# Side-chain replacements in a nanobody designed against a BppU N-terminal domain-containing protein

The target was a BppU N-terminal domain-containing protein from Caudoviricetes.

Target sequence: MMRKNFEIIKGDTLAFAVEIGFDDNPTDLEEASFTVKRNADGENLFQKRLNHGITKVASMGNKLYYRIRVSPWDTKQLEGGFYYYDLEIRINGDVFTILNGLFIIENDITEY

Starting nanobody, numbered sequentially along the chain: EVQLVESGGGLVKPGGSLRLSCAASGFTLSSYVMFWFRQAPGKEREFVSAINRDGELSYADSVKGRFTISRDNAKNSLYLQMNSLRAEDTAVYYCVTLQREGATFIEYWGQGTLVTVSS

Backbone model:
């Protein structure tokens, strides 16, 4: 499990990829979710899922590459502030959290 | 500054061949995974081929046996040799790399080069 914080201006697109390594040649992911919450145990504010903001880039050897895209409308109506996120996958029936951290939303510069 | 510049696209008849090139600058191409993607009109971008740091190759099923990915480390360039072209290969072809940023990767895409396969 890796920790990374994101910092974006509300309404901007955020896109990134992850590399997921395995001991042997893996199957494709069964599920994936990128979930943002106001509090670590609070309600989901928005979620990206496999084929809904999370898409396969490629597989090479024992590695899978997936893209996560957070769209402008996911964050456009959110208040600026600190939020929490994780990226969770399911493969071969097993569930892993592979990335988590803070999701920091900033207002546009001209608001102040 | 990472830059990827594709070239070699054009109009070709079915059964023909083209060789695409991708010149990389701002990084050492052989140290990163490199991809070819394509986007046909009205369709989403789709994986075509990849080569990783270790020289392992990957191809989409639709292009296996017809396309060959390669690189020239001295020229810092990536290539796609496309043979036995078909109408369904018509697309804008993109050169892509993933650059590690901590626990995640940033995608860098070239501008694309158009391949049109038409009788």
């Amino acid at each position: 499990m890796m920790r990374k914080n994101f910092e974006i201006i509300k309404g901007d697109t955020l896109a990134f990829a992850v590399e997921i390594g395995f001991d042997d040649n893996p199957t494709d992911l069964e599920e994936a979710s990128f979930t943002v919450k106001r509090n670590a145990d609070g309600e989901n504010l928005f979620q990206k899922r496999l084929n809904h903001g999370i898409t396969k880039v490629a597989s090479m050897g024992n590695k899978l590459y997936y893209r996560i895209r957070v769209s402008p409308w996911d964050t456009k109506q959110l208040e600026g502030g600190f939020y929490y996120y994780d990226l969770e996958i399911r493969i071969n029936g097993d569930v892993f959290t592979i990335l988590n951290g803070l999701f920091i939303i900033e207002n546009d510069i001209t608001e102040y | 500054e990472v830059q990827l510049v594709e070239s070699g696209g054009g109009l070709v008849k079915p059964g023909g061949s083209l060789r695409l090139s991708c010149a990389a600058s701002g990084f050492t191409l052989s140290s990163y995974v490199m991809f070819w993607f394509r986007q046909a009109p009205g369709k989403e971008r789709e994986f075509v081929s990849a080569i990783n740091r270790d020289g392992e190759l990957s191809y989409a099923d639709s292009v296996k046996g017809r396309f060959t990915i390669s690189r020239d480390n001295a020229k810092n360039s990536l290539y796609l040799q496309m043979n036995s072209l078909r109408a369904e290969d018509t697309a804008v072809y993109y050169c892509v790399t993933l650059q590690r940023e901590g626990a995640t990767f940033i995608e860098y895409w070239g501008q694309g080069t158009l391949v049109t396969v038409s009788s």

All structures and effects described here were predicted by computation, and none was measured in a laboratory.

## Val33Tyr

The Val33Tyr replacement, in CDR1 of the binder, was expected to hurt severely. Val33 had only grazed target Met60 and Tyr65, and with tyrosine in its place the nanobody could not be positioned reliably. A large aromatic ring may not have fitted beside those target residues. The starting design remained the incumbent, the best design so far and the parent of the next mutant.

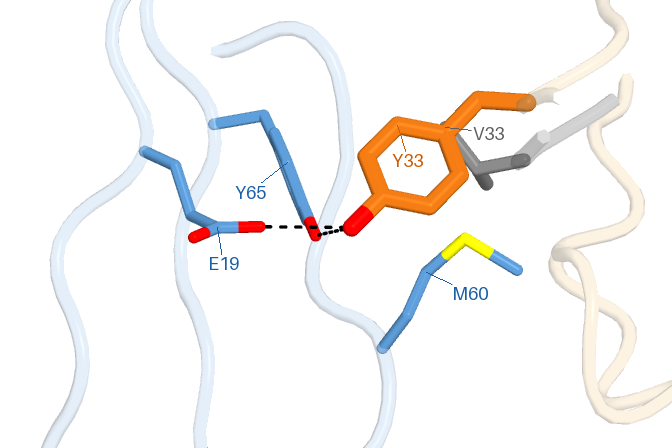
Val33Tyr is shown with target Glu19, Met60 and Tyr65, with the old side chain in gray, the new one in orange and target residues in blue. Here and below, any dashes link polar atoms that lie close in one sampled model; some don't hold up in repeat predictions, and the text doesn't count them.

## Leu57Phe

In CDR2, Leu57Phe was expected to hurt and was not kept. The leucine had made marginal contact with target Met60, whereas the mutant gave no dependable model of the complex. So light an original contact did little to explain the loss.

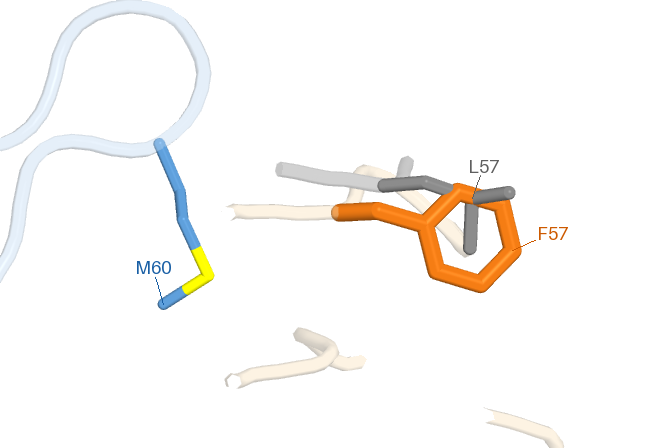
Leu57Phe is shown with target Met60.

## Asn52Phe

Asn52Phe, also in CDR2, was expected to hurt greatly. Asn52 had rested against target Met60, but the phenylalanine mutant had no well-defined placement on the target. Although aromatic rings often pair well with methionine, this one may have been too bulky for the available space. The incumbent was unchanged.

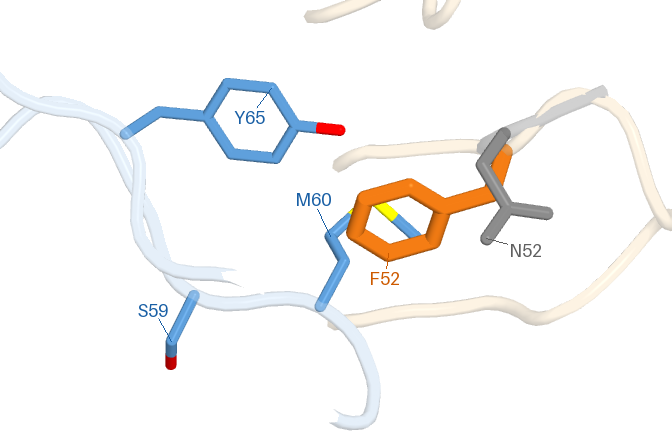
The Asn52Phe mutant is laid onto the earlier design's pose, with target Ser59, Met60 and Tyr65.

## Glu56Asn

The CDR2 replacement Glu56Asn was expected to hurt badly and was discarded. Glu56 had brushed target Met60 and Gly61, and no trustworthy complex was obtained with asparagine. The replacement shortened the side chain and removed a negative charge, but the contacts did not reveal why this mattered so much.

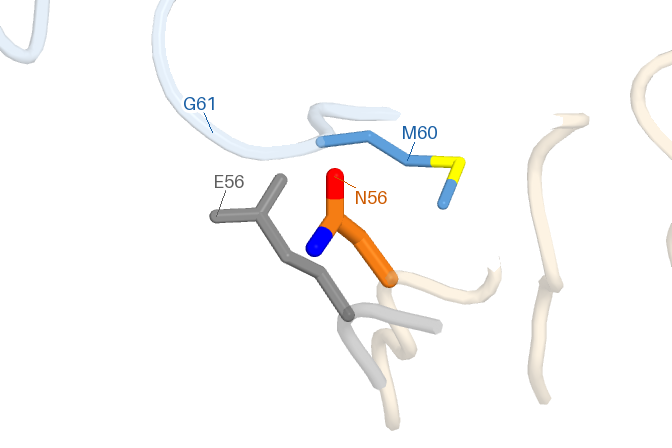
Glu56Asn is shown with target Met60 and Gly61.

## Tyr32His

Tyr32His, in CDR1, was expected to help, and this mutant became the incumbent. Neither tyrosine nor histidine touched the target consistently, so direct contacts did not explain the gain. An indirect effect of the smaller ring on loop shape was one possibility.

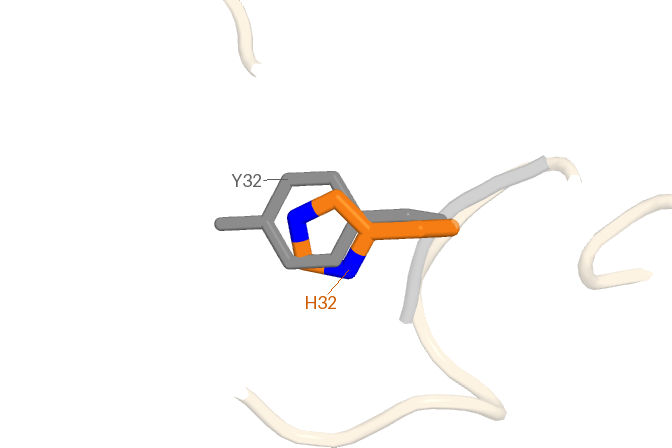
Tyr32His is shown with no target residue close enough to be drawn.

## Glu101Asp

Shortening an acidic CDR3 side chain through Glu101Asp was expected to help, and the replacement was carried forward with His32. Like the glutamate before it, Asp101 formed a salt bridge and a backbone hydrogen bond with target Lys4. Elsewhere, the salt bridge between binder Arg100 and target Glu19 disappeared. Aspartate carries the same charge on a less flexible side chain, so it may have held the lysine in a more favorable geometry, although the kinds of contact were unchanged.

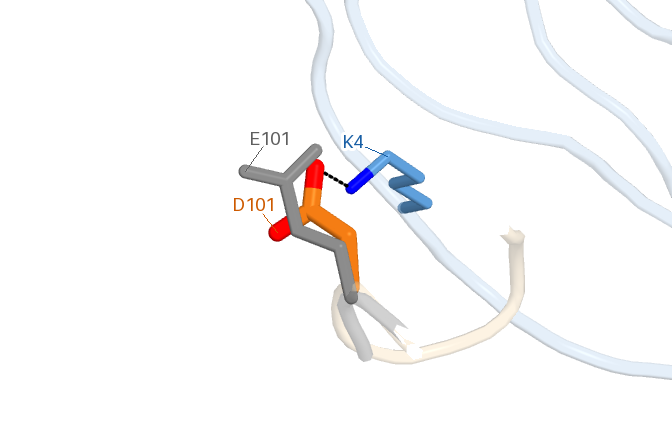
Glu101Asp is shown with target Lys4.

## Asp101Glu and Thr104Val

Together, the CDR3 replacements Asp101Glu and Thr104Val were expected to hurt severely, and neither was retained. The restored glutamate scarcely reached target Lys4, losing the salt bridge and backbone hydrogen bond. Val104 lay against target Lys4, Phe16 and Leu99 as threonine had, and binder Arg100 regained its salt bridge with target Glu19.

Glu101 had engaged the lysine in earlier designs containing Thr104, which suggested that the threonine hydroxyl helped to arrange this part of the loop. The overall loss could not, however, be assigned to either replacement alone.

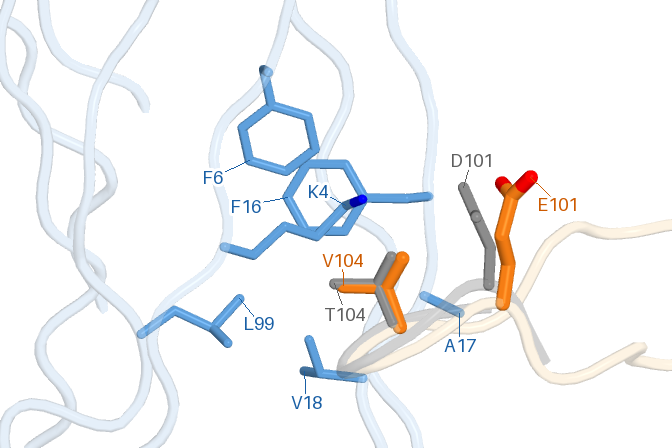
Asp101Glu and Thr104Val are shown with target Lys4, Phe6, Phe16, Ala17, Val18 and Leu99.

## Phe105Leu

Phe105Leu, in CDR3, was expected to hurt, so the incumbent stood. Leucine preserved both the main-chain hydrogen bond and the packing with target Ala17, but it leaned on target Tyr65 where phenylalanine had covered target Glu19. The salt bridge from binder Arg100 to target Glu19 returned without offsetting the loss. A broad, flat ring probably suited the surface of this target strand better than a branched aliphatic group.

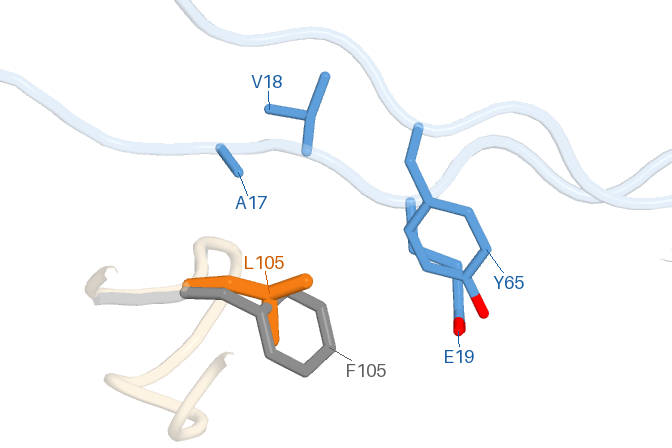
Phe105Leu is shown with target Ala17, Val18, Glu19 and Tyr65.

## Val33Pro and Asn52Asp

The combination of Val33Pro in CDR1 and Asn52Asp in CDR2 was expected to help, and both joined His32 and Asp101 in the incumbent. Whereas Val33 had only skimmed target Met60, Pro33 sat against target Tyr65. Asp52 maintained the contact that asparagine had made with target Met60.

Neighboring contacts also shifted. Binder Phe35 gained packing against target Met60 as binder Ser58 lost it, and binder Arg53 formed a salt bridge with target Glu19 while approaching the like charge of target Lys63. Proline often stacks well on aromatic rings, and aspartate may have helped to orient the adjacent arginine, but neither replacement was tested alone.

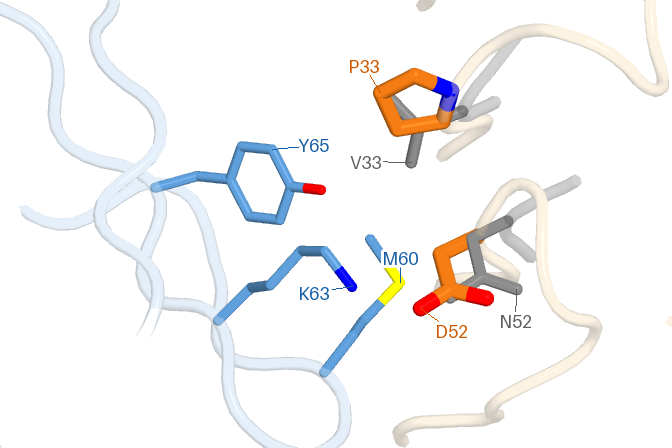
Val33Pro and Asn52Asp are shown with target Met60, Lys63 and Tyr65.

## Phe35Tyr and Ala103Tyr

Pairing Phe35Tyr in CDR1 with Ala103Tyr in CDR3 was expected to hurt greatly, and the pair was dropped. Phe35 had nestled against target Val57, Ala58 and Met60, and Ala103 against target Met2. The mutant could not be placed with confidence. A hydroxyl in the nonpolar patch, extra bulk at position 103, or both could have been responsible.

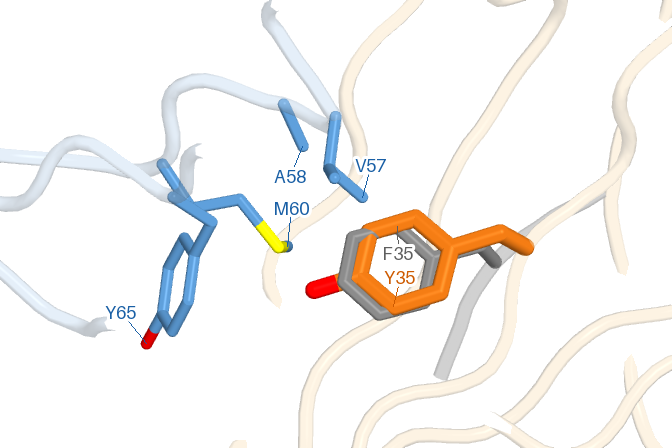
Phe35Tyr is shown with target Val57, Ala58, Met60 and Tyr65.

## Leu98Ile

The CDR3 replacement Leu98Ile was expected to hurt severely and was not adopted. Leucine had spanned target Ala17 and Tyr65, whereas isoleucine retained only Tyr65. Binder Phe35 shifted from target Ala58 to Tyr65, and binder Phe47 and Ser58 gained packing on target Val57 and Met60, respectively. Hydrogen bonds were lost from binder Ser58 to the backbone of target Ser59, and between binder Asp101 and target Lys4. Moving the side-chain branch closer to the backbone appeared to disturb the fit well beyond the replaced residue.

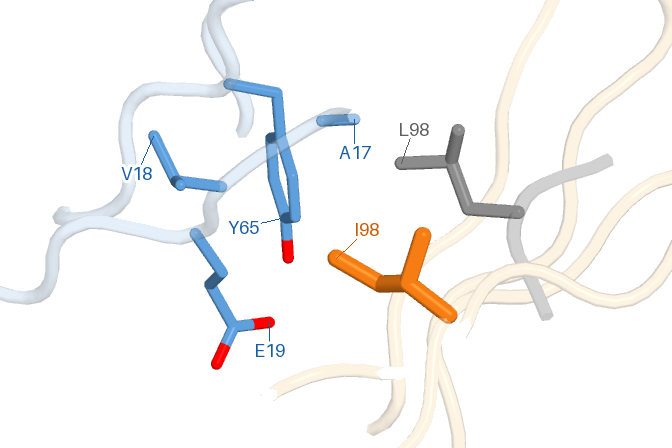
Leu98Ile is shown with target Ala17, Val18, Glu19 and Tyr65.

## Phe105Arg

Introducing a positive charge into CDR3 with Phe105Arg was expected to hurt badly. Arginine kept the main-chain hydrogen bond to target Ala17, still lay along target Ala17 and Glu19, and added a salt bridge to the latter. These contacts alone did not account for the loss. Taken with the leucine mutant, the result suggested a preference for the aromatic ring, and a further cation may have offered little where binder Arg53 already paired with target Glu19. Phe105 was retained.

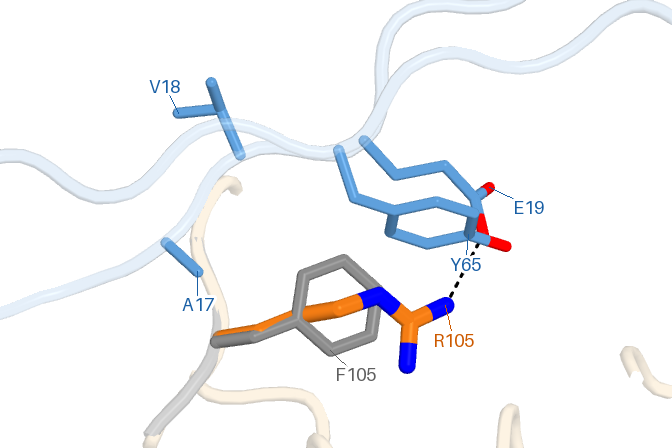
Phe105Arg is shown with target Ala17, Val18, Glu19 and Tyr65.

## Ala103Gly

Ala103Gly, in CDR3, was expected to hurt and was set aside. Alanine had packed against target Met2, which glycine hardly touched. Removing the methyl group probably sacrificed a useful nonpolar contact and may also have loosened the loop.

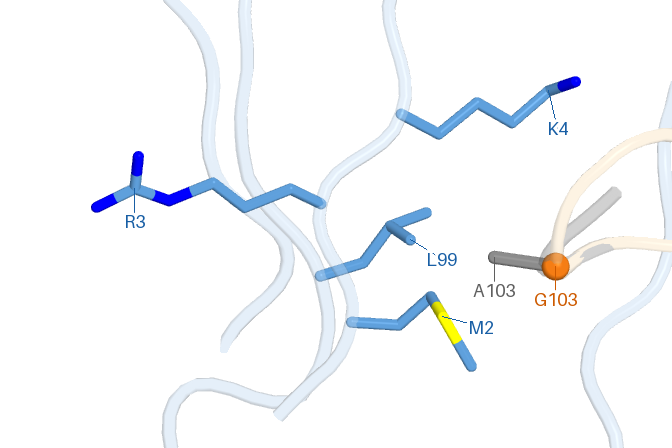
Ala103Gly is shown with target Met2, Arg3, Lys4 and Leu99.

## Pro33Trp

In CDR1, Pro33Trp was expected to hurt greatly, leaving the incumbent in place. Proline had rested on target Tyr65, while the tryptophan mutant yielded no reliable arrangement of the two proteins. As with the earlier tyrosine replacement, the likeliest reading was that position 33 had room for a compact side chain but not a large aromatic one.

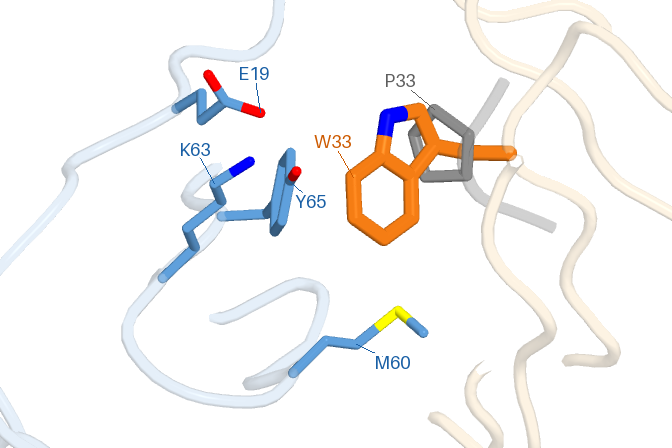
Pro33Trp is shown with target Glu19, Met60, Lys63 and Tyr65.

## Asp52Thr and Arg53Asn

The adjacent CDR2 replacements Asp52Thr and Arg53Asn were jointly expected to hurt severely and were not carried forward. Thr52 still contacted target Met60, but Asn53 made no persistent contact, so the salt bridge to target Glu19 was gone. Binder Pro33 also lost its packing on target Tyr65, binder Asp54 its salt bridge with target Lys63, and binder Glu56 its contact with target Gly61.

Neither removing the positive charge near target Lys63 nor a new contact between binder Phe105 and target Tyr65 made up the difference. The charged stretch of CDR2 seemed to work as a unit, although the two replacements could not be judged separately.

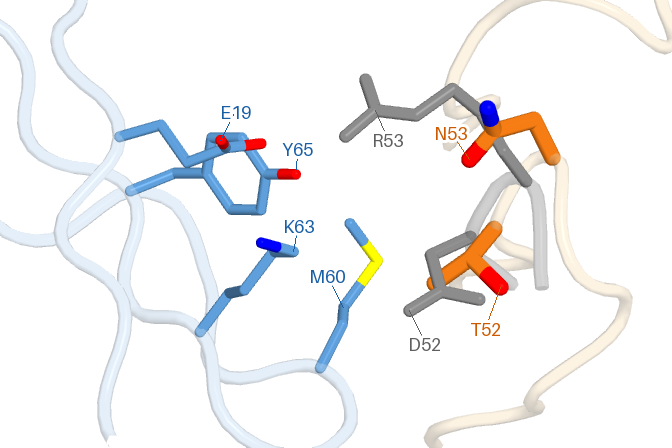
Asp52Thr and Arg53Asn are shown with target Glu19, Met60, Lys63 and Tyr65.

## Ala103Trp

Enlarging a CDR3 side chain through Ala103Trp was expected to hurt, and alanine was kept. Tryptophan maintained the packing on target Met2 and added a hydrogen bond to the backbone of target Arg3, so the contacts gave no evident cause. Because glycine had also fared worse, a small side chain may have offered the best balance between touching the methionine and fitting the loop.

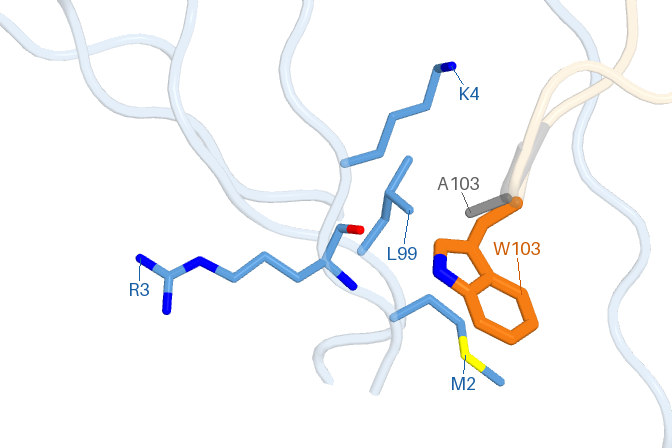
Ala103Trp is shown with target Met2, Arg3, Lys4 and Leu99.

## Leu98Pro

Leu98Pro, near the start of CDR3, was expected to hurt badly and was rejected. Leucine had contacted target Ala17 and Tyr65, and with proline the position of the nanobody became uncertain. Proline has less reach, lacks a backbone amide hydrogen and restricts the main chain. Together with the isoleucine mutant, this implied that the site depended on the particular shape of leucine as well as its nonpolar character.

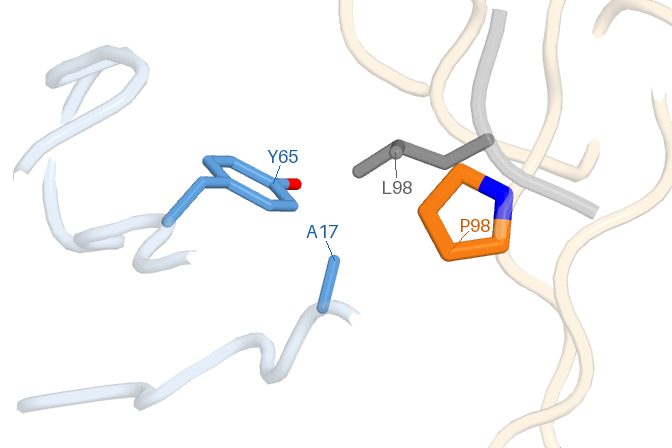
Leu98Pro is shown with target Ala17 and Tyr65.

## Asp101Gln and Thr104Glu

Made together in CDR3, Asp101Gln and Thr104Glu were expected to hurt greatly, and the incumbent was retained. Gln101 had no lasting contact with the target, giving up the salt bridge and backbone hydrogen bond to target Lys4. Glu104 touched that lysine and formed its own salt bridge with it, but lacked threonine's packing on target Phe16 and Leu99. Binder Ala103 gained contact with target Lys4, and binder Phe35 exchanged target Ala58 for Tyr65.

Moving the negative charge along the loop thus did not reproduce the original arrangement. The loss may have arisen at position 101, from placing an acid beside nonpolar residues at position 104, or from both.

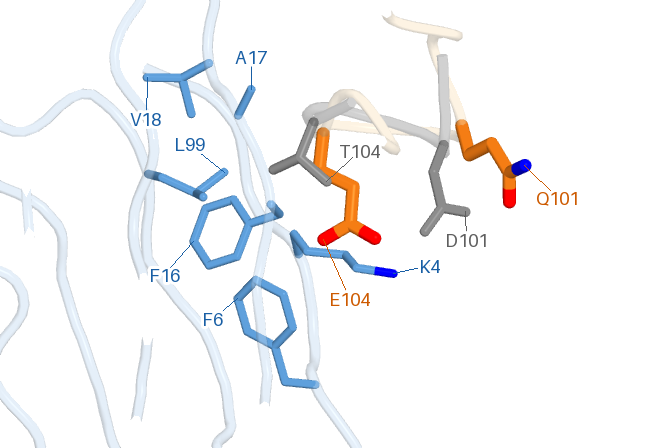
Asp101Gln and Thr104Glu are shown with target Lys4, Phe6, Phe16, Ala17, Val18 and Leu99.

## Tyr32His, Val33Pro, Asn52Asp and Glu101Asp combined

The best design overall carried Tyr32His, Val33Pro, Asn52Asp and Glu101Asp. Relative to the starting nanobody, these replacements together were expected to help greatly, and the interface was predicted with confidence.

Final sequence: EVQLVESGGGLVKPGGSLRLSCAASGFTLSSHPMFWFRQAPGKEREFVSAIDRDGELSYADSVKGRFTISRDNAKNSLYLQMNSLRAEDTAVYYCVTLQRDGATFIEYWGQGTLVTVSS

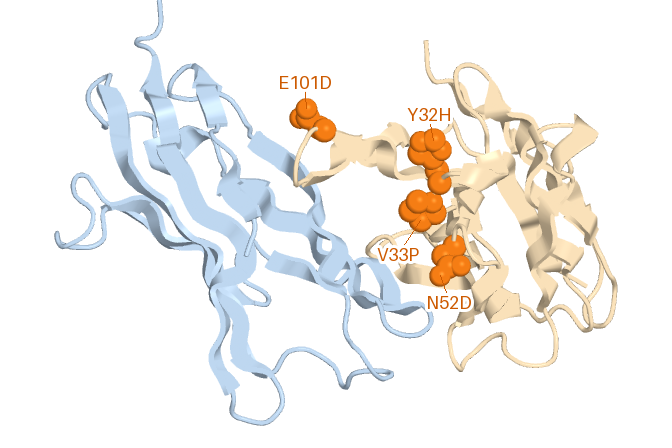
The whole final complex is shown with the target in pale blue, the binder in pale orange and the side chains that differ from the start as orange spheres.

## What the predictions favored

The predictions favored closely fitted nonpolar side chains over the target's strands. Binder Phe35, Ala50 and the framework residues Phe37 and Phe47 covered the patch formed by target Val57, Ala58 and Met60, while compact Pro33 met target Tyr65. In CDR3, leucine was preferred at position 98, spanning target Ala17 and Tyr65, and phenylalanine at 105, lying over target Ala17 and Glu19 with a main-chain hydrogen bond to Ala17. Small side chains served at binder Ala103, against target Met2, and Thr104, against target Lys4, Phe16 and Leu99.

Around this packing, the favored design paired binder Asp101 with target Lys4, binder Arg53 with target Glu19, binder Asp54 with target Lys63, and binder Glu107 with target Arg67. Binder Asp52, Glu56 and Ser58 lined the target segment from Ser59 to Gly61, and histidine was favored at binder position 32 without a steady contact. Several of these positions were never varied, so their roles rested on modelled contacts alone.

The predictions disfavored large aromatic residues at binder positions 33, 52, 57 and 103, glycine at 103, asparagine at 56, isoleucine or proline at 98, and leucine or arginine at 105. Mutants that lost the salt bridges at positions 53 or 101 also fared poorly. An added salt bridge or hydrogen bond was not enough to improve predicted binding when it came from replacing a side chain that already fitted.